# Editing a nanobody against the ACT domain-containing protein CSX02_13345

The surface this nanobody covers is made of strands and a neighbouring helix, with leucines and isoleucines lying among polar and charged side chains. It belongs to the UPF0735 ACT domain-containing protein CSX02_13345 from Eubacteriales.

Target sequence: MKTNVSDRTTKENLYVLREHAVPEVLIKVAEANRLLESGKAESVQEATEAVGISRSSYYKYKDDISLFHENSRGRTANMVMQLDDERGMLSSVLRTISDSNVNILTIQQSVPVHGIASLILSLDVTQDSVSPDELASRIEQLDGVHYVKVLAKE

Starting nanobody: EVQLVESGGGLVQPGGSLTLSCAASGFPVSSRNMAWYRQAPGKKRELVAGIFISGWTFYMDSVKGRFTISRDNAKNSVYLQMNSLRAEDTAVYYCATIEGNQLTVDENHYGRLLWGQGTLVTVSS

Predicted complex (target, then binder):
Amino acid sequence: MKTNVSDRTTKENLYVLREHAVPEVLIKVAEANRLLESGKAESVQEATEAVGISRSSYYKYKDDISLFHENSRGRTANMVMQLDDERGMLSSVLRTISDSNVNILTIQQSVPVHGIASLILSLDVTQDSVSPDELASRIEQLDGVHYVKVLAKE
Amino acid sequence: EVQLVESGGGLVQPGGSLTLSCAASGFPVSSRNMAWYRQAPGKKRELVAGIFISGWTFYMDSVKGRFTISRDNAKNSVYLQMNSLRAEDTAVYYCATIEGNQLTVDENHYGRLLWGQGTLVTVSS
């Protein structure tokens, strides 16, 4: 039986869940992180006591959960995608973005690997545009697109 | 010193063809993303076509199917072949590059670009 190893972070899916669907322990890990980042807690022990979780639970999940902000005030989104290295693929992606009323700010190509082009796009998301997540879904439907990720928060 | 020098502009009739050249010095053209931009009278400078370090090319919709960007590493040059020219293609054409692996589409991010001096293309009957 093949065993999954935690060192597969580049192949793991990320999920976005409504708060009520998230186990309470993970909500509390995210709260503890906010306390530490804001300085309201000065140590992990203080943060974990404040939210009611063990230190072991905190360390187990601390890098695995964060609050997703759908911020209409933020107008820049970053999006990563992998495309077949075929004529016309990038142009099709750019057309889809334009049709969604999203402005492209920059295009960055990471080192290509074995006929797969990896792109990072910086996008200006206006009030009249589709959401970054809906745009990502539209791009993912194009033939030759392997995956699309929204990286709005860095 | 890094420099880009454009040439090949001129007067051409609608439907005609023209080839622009961009000679680079101070870096191999294969080591950076390269792009052509244009600025029509009274308008903002806009991206036309690009070629990534990988050799992958792309074109904005206004020129797709009519323009071809290419790169000649031996001559350290980038070219823009322009076919089926229209009056709307009249502009000063600029070759540009940037350190790193980005291509800039929005003019608010043009501050990181190295530009050539431009070459004028006029399309008129």

Every structure here is computed, and every outcome comes from comparing predicted interfaces rather than from measurement. Numbering runs sequentially along each chain, without an antibody scheme. Target residues are marked as such, and all others are the binder's. Each mutant is built on the working design, the best so far.

1. D106S removes a negative charge from CDR3. The starting design has no reliable placement on the target, so D106's partners are unknown. Here's the takeaway for D106S: predicted binding holds steady. The mutant cannot be placed either, and D106 stays.

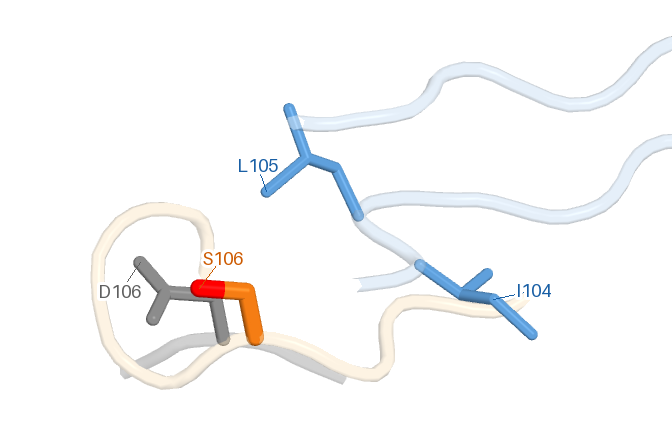
D106S beside target I104 and L105, with the old side chain gray, the new one orange and target residues blue. Each close-up shows one of several predicted models, with close polar atoms joined by dashes; the text follows the consensus of the predictions, so the two can differ.

2. S54N puts a larger amide in place of a CDR2 serine whose contacts are likewise unknown. By the model's reckoning, this mutant is a weaker binder than the working design. No trustworthy structure explains why, and S54 stays.

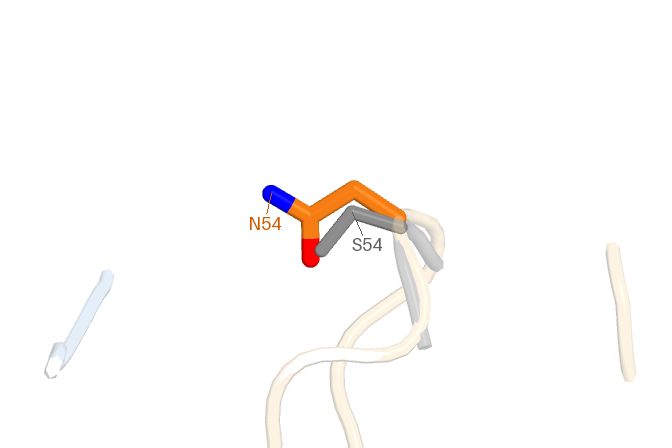
S54N, with no target residue near enough to draw.

3. Q102T shortens a polar CDR3 side chain, also without assignable partners. Compared with the working design, it produces equivalent predicted binding. The placement remains uncertain, and the edit is dropped.

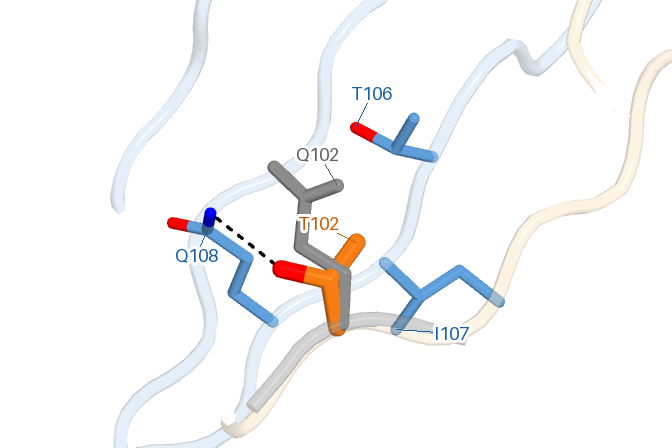
Q102T beside target T106, I107 and Q108.

4. L103I swaps a CDR3 leucine of unknown contacts for its beta-branched isomer. I'd call L103I a predicted winner for binding the target. The nanobody now takes a definite position, with I103 hydrogen-bonded backbone to backbone with target I107. Beta-branching favors an extended chain, which may help CDR3 pair with the target strand. L103I enters the working design.

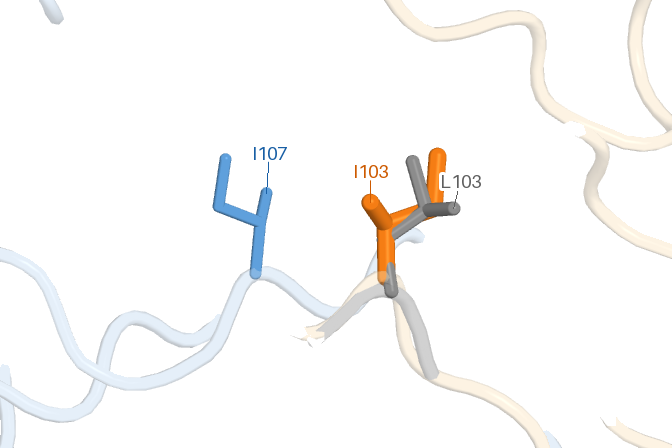
L103I beside target I107.

5. E99Q neutralizes a CDR3 glutamate that lies against target L36, S43 and V44 and hydrogen-bonds to the backbone of the last. The takeaway: modelled binding is about unchanged. Q99 makes no consistent contact, suggesting that those interactions contribute little. E99 stays.

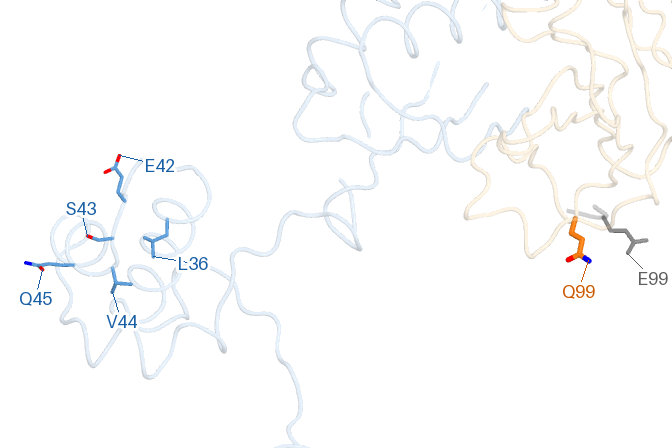
E99Q beside target L36, S43 and V44.

6. F58V shrinks a CDR2 side chain nestled against target L90, L94 and I107. The model rates this mutant a weaker binder than the working design, and no longer places it reliably. Valine is probably too short to cover that hydrophobic patch. F58 stays.

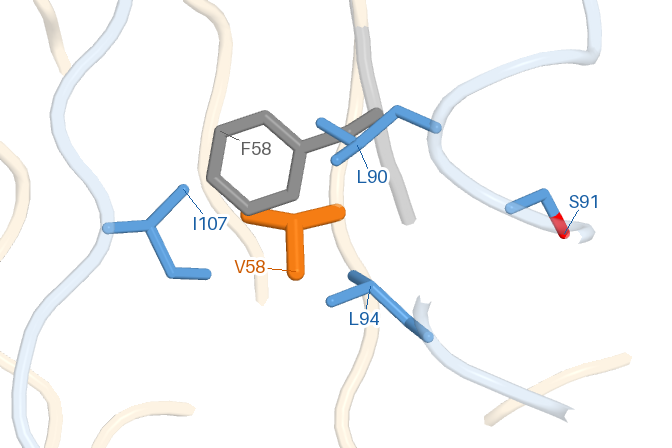
F58V beside target L90, S91, L94 and I107.

7. Y59L replaces a CDR2 tyrosine whose backbone hydrogen-bonds to target S91. Set against the working design, it gives comparable computed binding. L59 keeps the bond, as one might expect of a main-chain interaction. The edit is not carried forward.

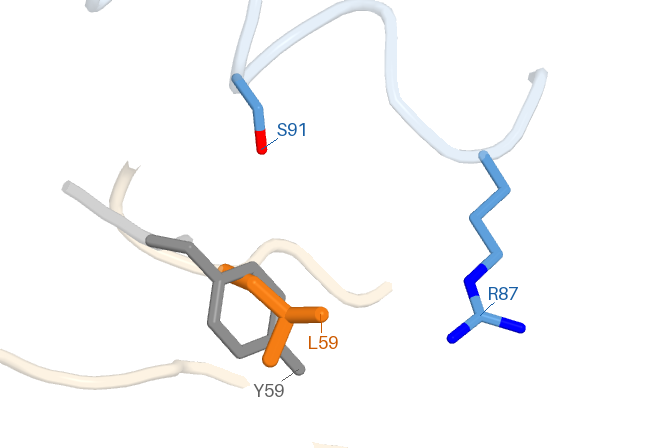
Y59L beside target R87 and S91.

8. Y59H tries a smaller, polar ring at the same backbone contact with target S91. I'd call Y59H neutral for predicted binding. The bond survives again, so the side chain seems to matter little across these three residues. Y59 stays.

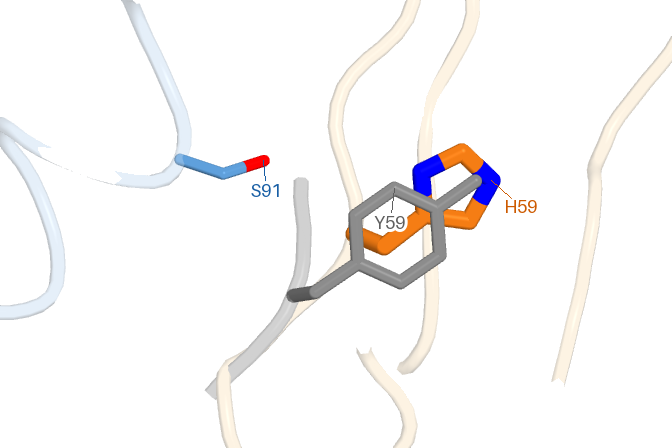
Y59H beside target S91.

9. W56M replaces a CDR2 tryptophan that touches target L83, D85, L90, Q109 and A117 and hydrogen-bonds to that aspartate. Here's the takeaway for W56M: predicted binding improves greatly. M56 touches only target L90 and A117, while framework K64 gains a hydrogen bond to target S92. A slimmer, flexible side chain may let the whole nanobody seat better, despite having fewer partners itself. W56M is carried forward.

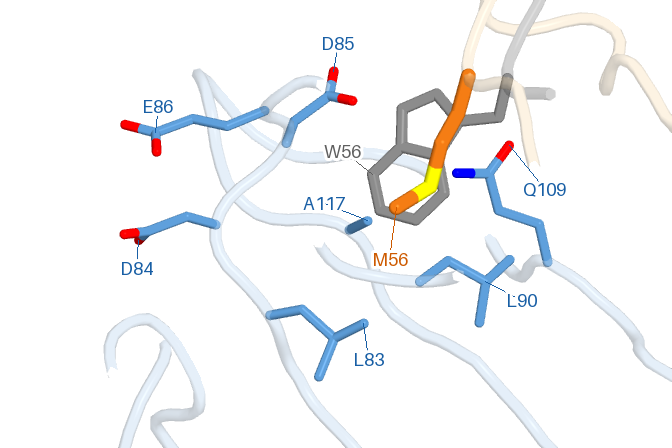
W56M beside target L83, D85, L90, Q109 and A117.

10. N108K adds a positive charge at a CDR3 position with no lasting target contact. By the model's reckoning, this mutant binds about as well as the working design. The lysine finds no regular partner either, which probably explains the tie. N108 stays.

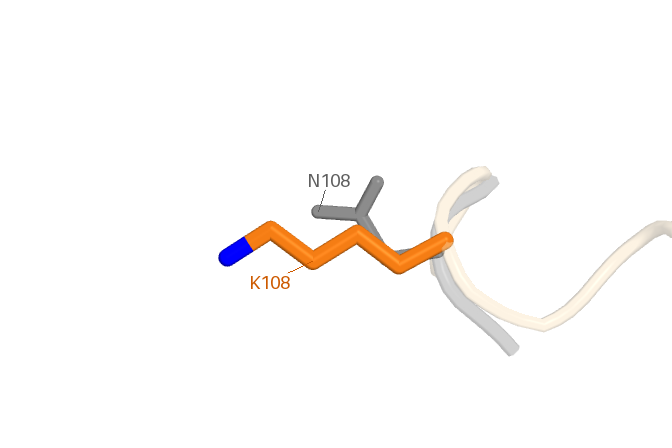
N108K, with no target residue close enough to show.

11. S54Q, I103Y and R112M come together. S54 hydrogen-bonds to target Q109 and touches target P112, I103 pairs with target I107, and R112 in CDR3 rests against target E37. Compared with the working design, the trio produces far looser predicted binding, with no dependable placement. Crowding at 54 or lost beta-branching at 103 could contribute, but no single edit can be blamed. All are dropped.

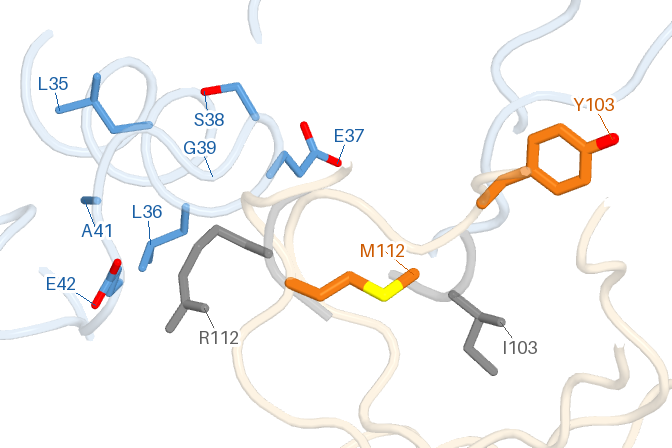
R112M and I103Y, with target L35 through G39, A41 and E42.

12. G100Y, Q102H and V105W put three rings into CDR3. G100 has no stable partner, while Q102 hydrogen-bonds to target T106 and touches it and target Q108. V105 lies against target I104, L105 and I107, pairing backbones with the leucine. I'd call this set a heavy loser for predicted binding. The complex becomes uncertain, perhaps because the combined bulk disrupts strand pairing. None is kept.

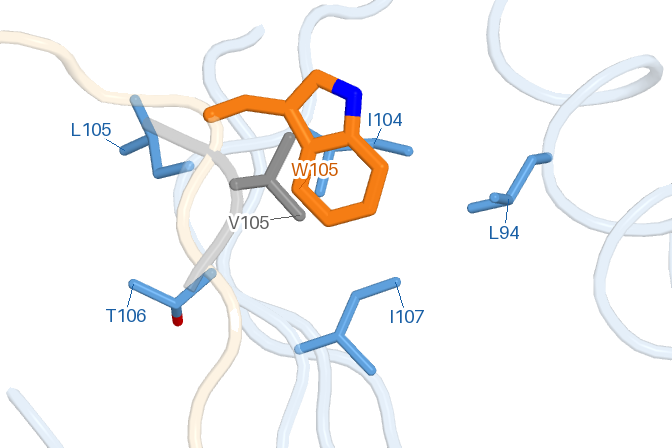
V105W beside target L94 and I104 through I107.

13. F52P replaces a CDR2 ring that lies across target I107, Q108 and Q109. The takeaway: computed binding deteriorates sharply, and the model cannot settle on a position. Proline removes both the aromatic surface and a backbone hydrogen-bond donor, and may also distort CDR2. F52 stays.

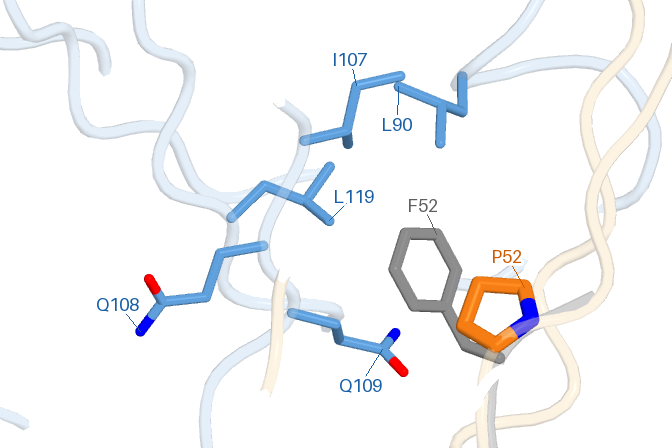
F52P beside target L90, I107, Q108, Q109 and L119.

14. T104I removes the hydroxyl from a CDR3 position that only grazes target L105 and T106. The model reckons this mutant a stronger binder than the working design. I104 still just brushes those residues, and F52 loses touch with target Q108, so the contacts do not explain the gain. T104I is carried forward.

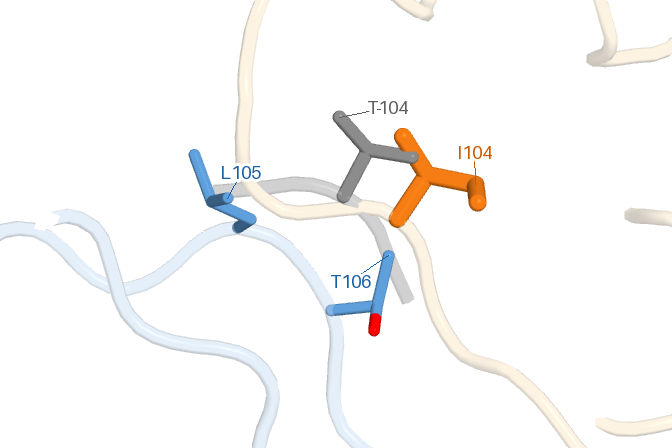
T104I beside target L105 and T106.

15. N33A in CDR1 comes with N108R and H109L in CDR3. N33 has no persistent partner, N108 now skims target E37 and S38, and H109 touches and hydrogen-bonds to target E37. Compared with the working design, these edits produce tighter predicted binding. R108 forms a salt bridge with target D124, L109 meets target L105, and A33 remains without a partner. Elsewhere, F52 regains target Q108, and both F52 and M56 reach target L119, while contacts with target P112, A117 and S92 lapse. The new charge pair and hydrophobic contacts plausibly outweigh those losses, though no edit can take individual credit. All three are kept.

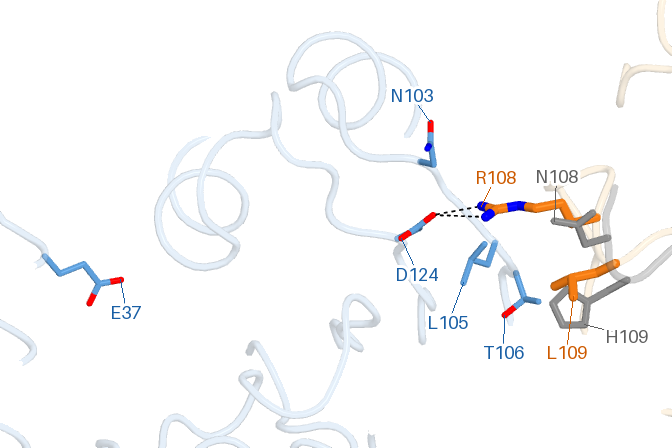
N108R and H109L beside target E37, N103, L105, T106 and D124.

Mutant 15 is the best design overall. It carries N33A, W56M, L103I, T104I, N108R and H109L, has a confidently modelled interface, and is predicted to bind far better than the start.

Final sequence: EVQLVESGGGLVQPGGSLTLSCAASGFPVSSRAMAWYRQAPGKKRELVAGIFISGMTFYMDSVKGRFTISRDNAKNSVYLQMNSLRAEDTAVYYCATIEGNQIIVDERLYGRLLWGQGTLVTVSS

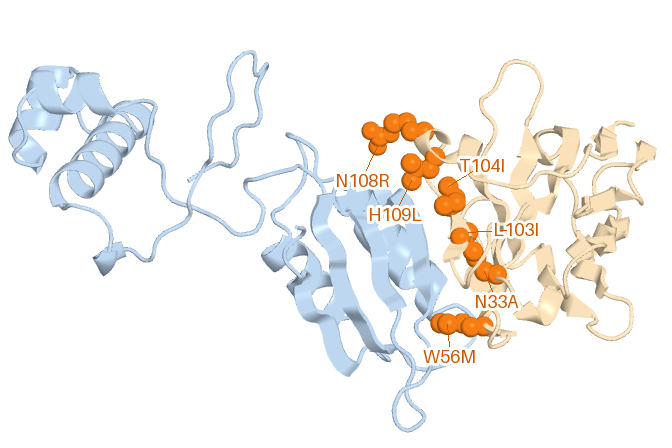
The final complex, with the target pale blue, the binder pale orange and side chains that differ from the start as orange spheres.

The predictions favor a binder that covers the hydrophobic patch at target L90, L94, I107 and L119 with CDR2, using phenylalanines at 52 and 58 and methionine rather than tryptophan at 56. Nearby, a small serine at 54 hydrogen-bonds to target Q109.

They also favor an extended CDR3, with N101, I103, V105 and D106 pairing their backbones along target L105 to Q109. Beta-branched hydrophobic residues suit positions 103 to 105. Around this core, the best model has L109 against target L105 and salt bridges from R108 to target D124 and framework D61 to target R95, although none of these is tested alone. Position 59, which bonds through its backbone, accepts tyrosine, leucine or histidine.

The predictions argue against proline at 52, valine at 58, asparagine at 54, and combinations of edits that put bulky aromatics into the pairing stretch of CDR3.